The target is a DUF4351 domain-containing protein from Ktedonobacter sp.

Target sequence: MFDKLLEEDERVIALMAEREERGRIKGEVRGKAELLTTIIEIRFPTLAEKAHSKLQHVKRLREFDQLARLVVTAPDENALRWVLDIW

Starting nanobody, numbered sequentially along the chain: QVQLVESGGGLVQPGGSLRLSCAASGFALSDSISSWVRQAPGEGFEWVSSIFDDGVIRDGDSAKGRFTTSRDDAKNTLYLQMSNLQPEDTGVYYCATIILDEDRPPRFSWGQGTQVTVSS

The two are predicted to dock like this:
């Protein structure tokens, strides 16, 4: 619940919204990276360490959407290794 | 039907240059993530470089400073300009694509490869 000062100060309201949005995005990125790592571990266990290392450096939500499609559809281990290499 | 045809390989001396081409048909390269991948005899595949559908280029360690990837959307052709070639660059170079389509799953395709031999 916002206190009255926050409702009346546009600068404070904007800063709090910005911090909340950064926190939401950070959590969503972490969740997507964990999900993709799990999928890769199931599909091609030998790539699990590479996936963990590479995906923790991906910061944009849109990149995860593209990655998810490729992770699910890669036909074999070499194709998925290639996908992880180019990210 | 999807087709990728590589060309431009050959025998060169160390320090030499080659330009590889990959002519694509059956899809637009601008709707794909396109890559050069190479394989030396008895080794696994090594990613060389990629160009994304939006034109962003990413290079592997072997390509940085020596190889330039480009795409001509009008000719639907992917290029790899290689310079200062060394014997360790010897191998078969493949054009590889991931075709992006909103109404079907991504499709992975490879060309037949073109041989590059760097030998004195």
């Amino acid at each position: 619940m916002f206190d009255k000062l926050l409702e009346e100060d546009e600068r404070v309201i904007a800063l709090m919204a910005e911090r909340e949005e950064r926190g939401r995005i950070k959590g969503e990125v972490r969740g997507k990276a964990e999900l993709l790592t799990t999928i890769i571990e199931i599909r091609f266990p030998t790539l699990a360490e590479k996936a963990h290392s590479k995906l923790q450096h991906v910061k944009r939500l849109r990149e995860f959407d593209q990655l998810a499609r490729l992770v699910v559809t890669a036909p074999d281990e070499n194709a998925l290794r290639w996908v992880l290499d180019i990210w | 039907q999807v087709q990728l045809v590589e060309s431009g390989g050959g025998l060169v001396q160390p320090g030499g240059s080659l330009r590889l081409s990959c002519a694509a048909s059956g899809f637009a390269l601008s709707d794909s993530i396109s890559s050069w991948v190479r394989q030396a005899p008895g080794e696994g595949f090594e990613w060389v470089s990629s160009i994304f559908d939006d034109g962003v280029i990413r290079d592997g360690d072997s390509a940085k400073g020596r190889f330039t990837t480009s795409r001509d959307d009008a000719k639907n052709t992917l290029y790899l300009q290689m310079s200062n070639l060394q014997p360790e660059d010897t191998g078969v170079y493949y054009c590889a694509t991931i075709i992006l389509d909103e109404d079907r799953p991504p499709r992975f395709s490879w060309g037949q490869g073109t041989q590059v031999t760097v030998s004195s």

All structures and binding effects here are predicted by a model, not measured in experiments.

The first variant makes two CDR3 changes, L100F and E102D, and by the model it is about as likely to bind as the start. L100 only grazes the target's Q66, whereas the larger F100 rests against both Q66 and L70. Binder position 102 makes no lasting contact with either acid in place. Elsewhere, the binder's I33 gains the target's W87 while its F108 loses the target's T73. The start remains the parent, the best design so far and the base for the next changes.

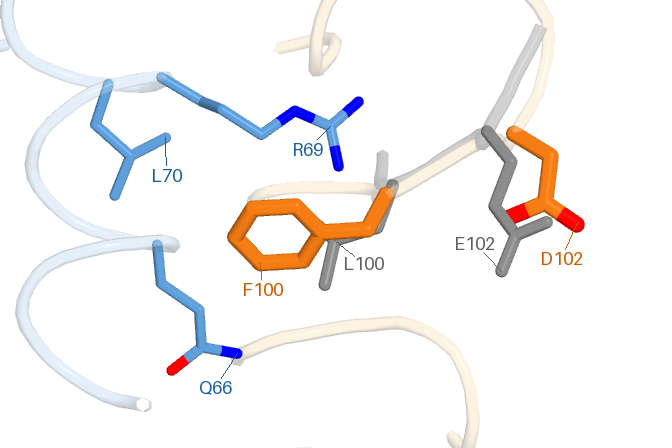
L100F and E102D with target Q66, R69 and L70, showing old side chains in gray, new ones in orange and target residues in blue. Only one of the repeated predictions is pictured each time, with dashes for its possible hydrogen bonds; some don't hold up in repeat predictions, and the text doesn't count them.

Pairing I33Y in CDR1 with F108Y in CDR3 makes predicted binding less likely. I33 only brushes the target, but F108 covers a largely nonpolar patch of target T73, A74, P75, A79, W82 and V83. The model cannot place this variant reliably, so contacts do not show which change is responsible.

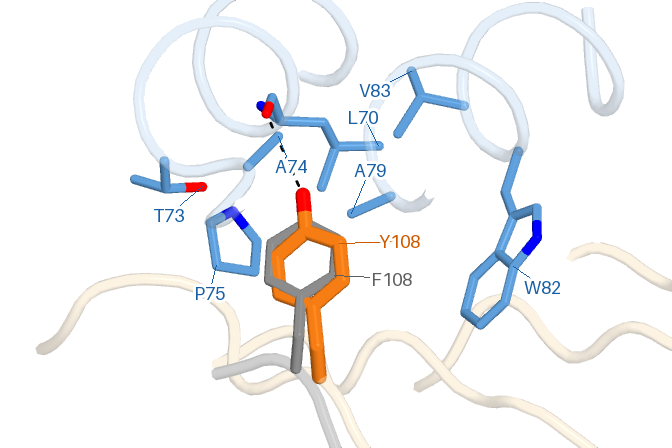
F108Y among target T73, P75, A79, W82 and V83.

With L100F and F108Y together, the model finds the nanobody more likely to bind. F100 again reaches target Q66 and L70, Y108 lies against target P75, A79 and W82, and the binder's S50 and F52 pick up target I86. Both changes have appeared in other pairs without a gain, so their value seems to depend on context. This variant becomes the parent.

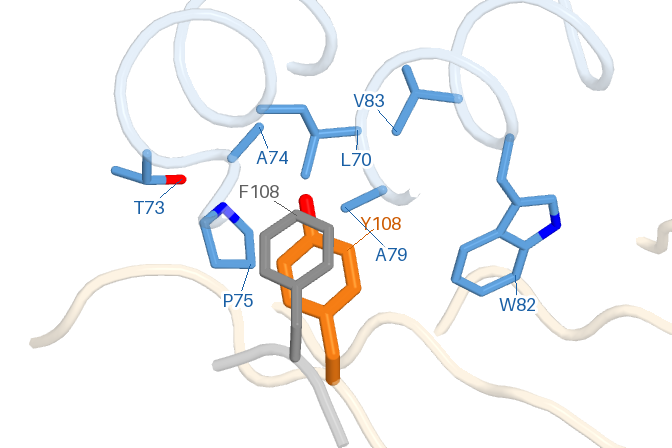
F108Y with target residues including P75, A79 and W82.

R58D in CDR2, combined with D101E, is far less likely to bind in the prediction. In the parent, R58 forms a salt bridge with target E63, and the backbone of D101 hydrogen-bonds to target R69. No dependable structure emerges for the variant. Putting an acid opposite E63 plausibly turns attraction into repulsion, though D101E may contribute.

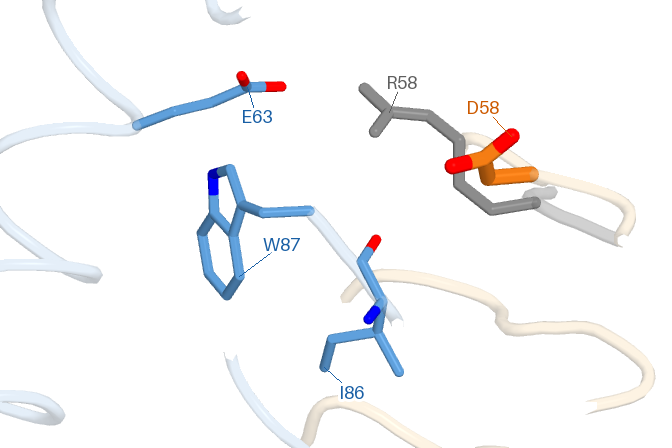
R58D beside target E63, I86 and W87.

S50F and A96Y lower the modelled chance of binding. The small S50 and A96 sit against target I86 and W82, respectively. Aromatic rings may be too bulky for these spaces, but the variant's placement is too uncertain to confirm a clash.

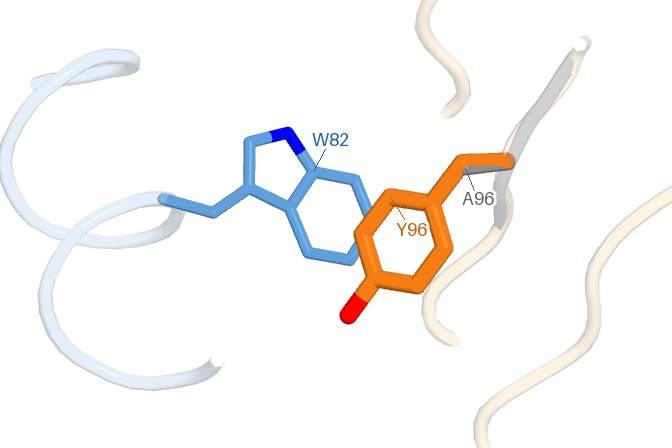
A96Y near target W82, overlaid on the parent's pose.

Next come I33Y and E102D, which the model rates more likely to bind. I33 touches target W87; Y33 keeps that contact, adds target I86 and hydrogen-bonds to its backbone. CDR2 also shifts its contacts, leaving I86 and meeting the target's R60, R62 and E63. Since D102 still has no stable partner, the tyrosine is the likelier contributor, although it is not tested alone. The earlier variant containing Y33 lacked F100, which again suggests that context matters. Both changes are carried forward.

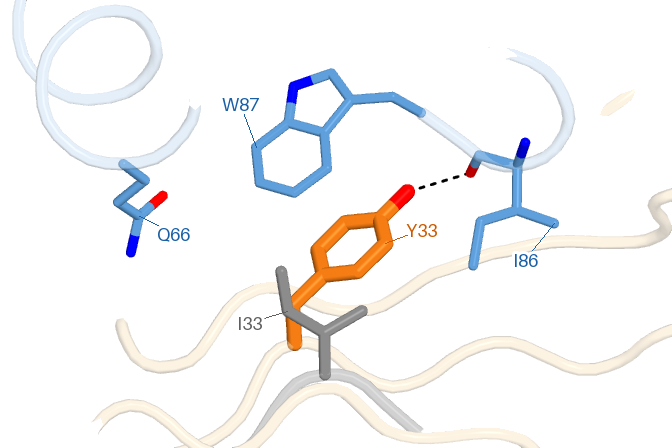
I33Y with target Q66, I86 and W87.

F100L with Y108R leaves the nanobody far less likely to bind, by the model. The parent's F100 lies against target Q66, L70 and W87, and its Y108 against target W82 and V83. The variant finds no clear binding position, perhaps because it removes both rings and brings a charge to a nonpolar patch.

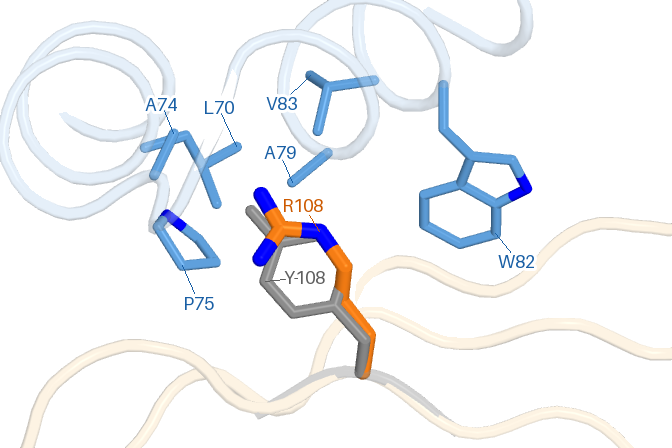
Y108R near target A79, W82 and V83, overlaid on the parent's pose.

R58W alone makes binding far less likely in the model. R58 pairs with target E63, hydrogen-bonds to the backbone of target W87 and leans on that residue. W58 merely skims target H57 and E63. Together with the variant containing R58D, this suggests that the site needs arginine's positive charge and flexible reach, which bulk cannot replace.

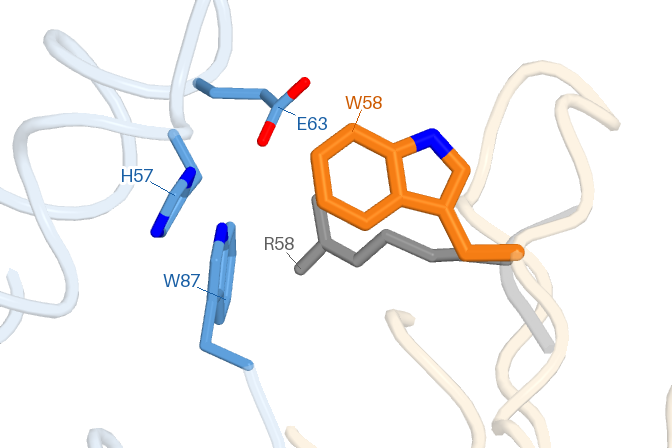
R58W with target H57, E63 and W87.

The variant carrying V56T and Y108P is predicted to be much less likely to bind. V56 rests on target R60, and Y108 on target W82 and V83, while their replacements cannot be placed with confidence. Proline removes the aromatic surface and may distort CDR3, and threonine makes a packing side chain more polar. Either could matter.

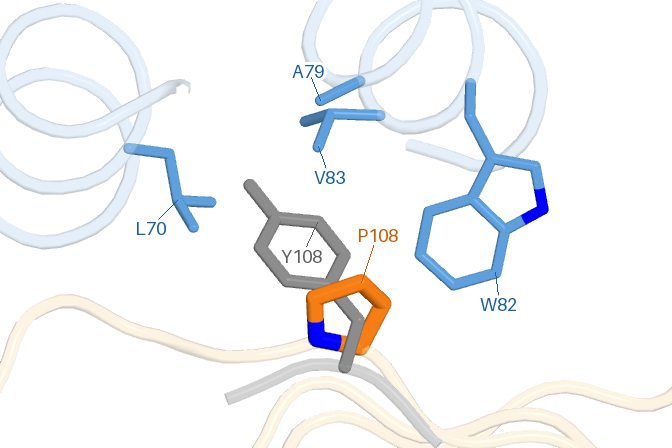
Y108P near target W82 and V83, overlaid on the parent's pose.

F100S, on its own, sharply reduces the computed likelihood of binding. The phenyl ring spans target Q66, L70 and W87, and with serine the model settles on no trustworthy complex. A small polar side chain probably cannot cover that surface.

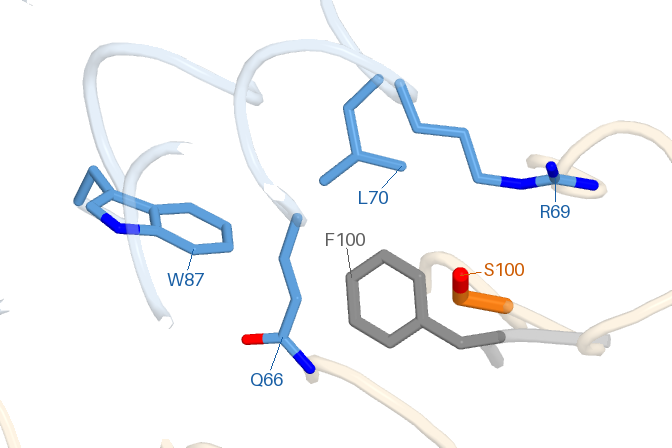
F100S with target Q66, R69, L70 and W87.

Combining Y33L and V56I gives a variant far less likely to bind, according to the model, and its orientation is unresolved. Leucine cannot reproduce a tyrosine hydroxyl's hydrogen bond, and it offers no ring to target I86 and W87. V56I, against target R60, is chemically the milder change, but the two are not separated.

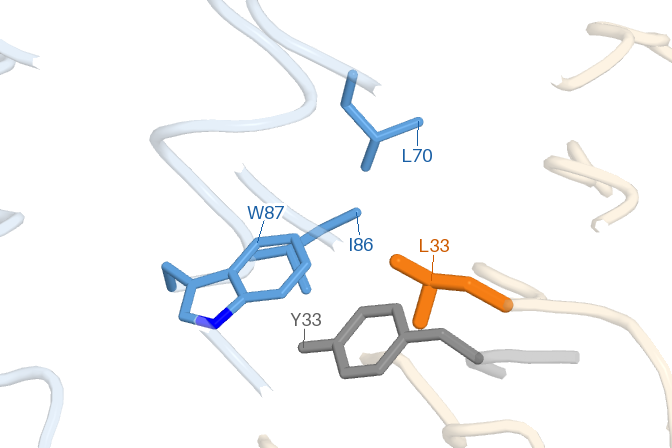
Y33L with target L70, I86 and W87.

For I98T with D101N, predicted binding is far less likely. I98 nestles among target L70, W82, I86 and W87, a hydrophobic setting that should suit threonine poorly. D101 holds target R69 through its backbone, which asparagine could also do. That points toward I98T, although there is no reliable variant structure to check.

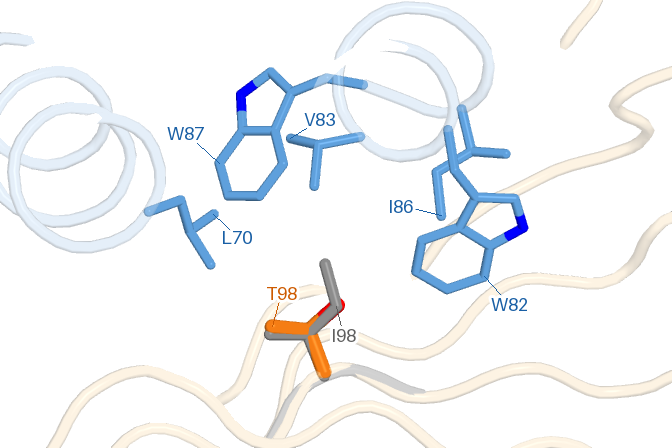
I98T among target L70, W82, I86 and W87, overlaid on the parent's pose.

The single change P106I is much less likely to bind, by the model. P106 sits against target L70 and T73, and the variant yields no convincing complex. Isoleucine is also nonpolar, so proline's compact shape or its restraint on the CDR3 backbone is probably what counts.

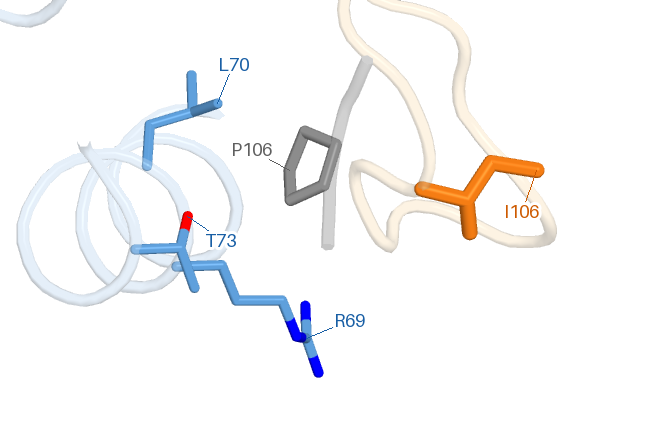
P106I with target R69, L70 and T73.

F52L and T97I together make modelled binding less likely. F52 touches target E63 and W87, but L52 keeps only E63. Binder position 97 hardly reaches target W82 before or after, so the lost W87 contact is the more plausible explanation.

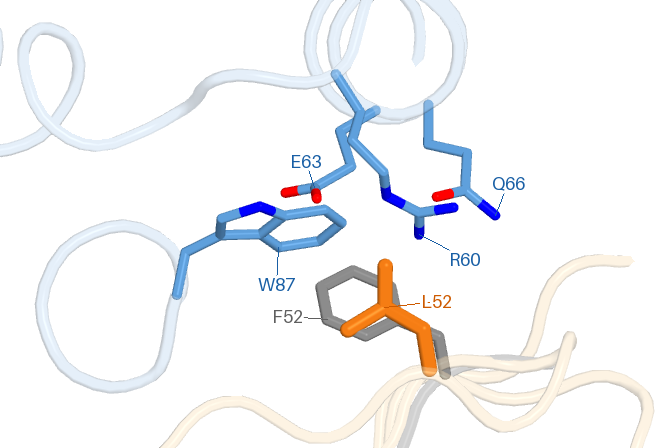
F52L with target R60, E63, Q66 and W87.

F100Y is less likely to bind in the model's estimate. Y100 retains target Q66 but gives up L70 and W87. The binder's P105 also loses target T73, though its V37 and A96 gain target I86. The added hydroxyl seems to keep the ring from settling onto its nonpolar neighbours.

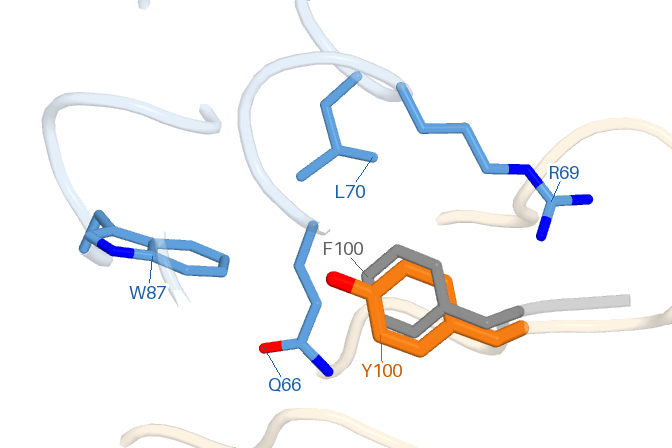
F100Y with target Q66, R69, L70 and W87.

D101W makes the nanobody more likely to bind, by the model. The backbone hydrogen bond to target R69 persists, so it does not require an acidic side chain. Target W82 gains contact with the binder's V37 and loses it with A96 and I98. The tryptophan adds no steady contact of its own, leaving the gain unexplained. This variant becomes the parent.

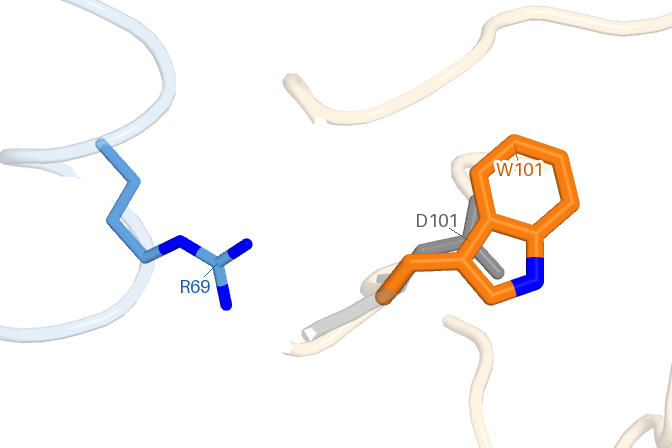
D101W beside target R69.

F100L paired with Y108W greatly lowers the predicted chance of binding. The parent's F100 meets target Q66 and L70, and its Y108 meets target W82 and V83; the variant's arrangement is uncertain. Leucine may cover too little, or tryptophan may crowd its site.

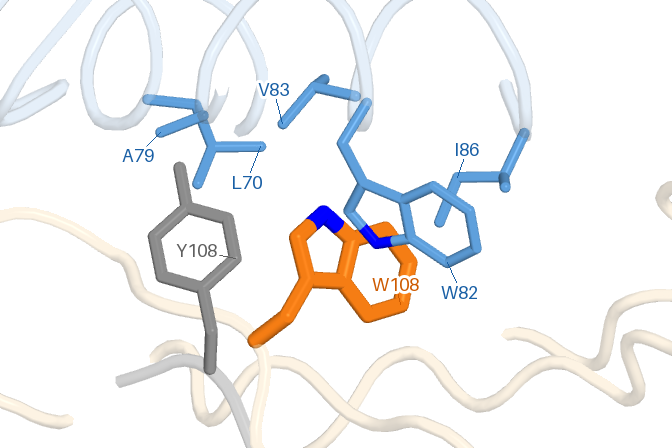
Y108W near target W82, V83 and I86, overlaid on the parent's pose.

The best design carries I33Y, L100F, D101W, E102D and F108Y. The model finds it far more likely to bind than the start, with moderate confidence in its interface.

Final sequence: QVQLVESGGGLVQPGGSLRLSCAASGFALSDSYSSWVRQAPGEGFEWVSSIFDDGVIRDGDSAKGRFTTSRDDAKNTLYLQMSNLQPEDTGVYYCATIIFWDDRPPRYSWGQGTQVTVSS

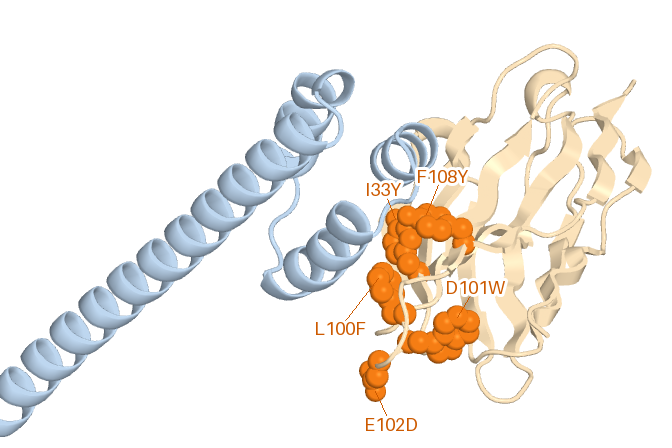
The final complex, with the target pale blue, the binder pale orange and side chains that differ from the start as orange spheres.

For this target, the predictions favor a binder that covers the nonpolar surface of L70, W82, V83, I86 and W87 and complements the charges beside it. The clearest preferences, from single changes, are phenylalanine at binder position 100 against target Q66 and L70, proline at 106 against target L70 and T73, and arginine at 58 by target W87. In the final model, R58 lacks its earlier salt bridge and lies near the target's positive K54, so its hydrogen bond and packing may matter as much as its charge. Tryptophan is favored over aspartate at 101, where the backbone holds target R69.

Paired changes give less direct support for the binder's Y33 at target I86 and W87, an aromatic F52, a hydrophobic I98, and Y108 at target W82 and V83. The binder's D53 and D54, never varied, form salt bridges with the target's basic R60 and R62 patch.

The predictions argue against polar groups at binder position 100 and against replacing P106 or R58. More tentatively, they disfavor bulky rings at 50 and 96, and arginine, proline or tryptophan at 108.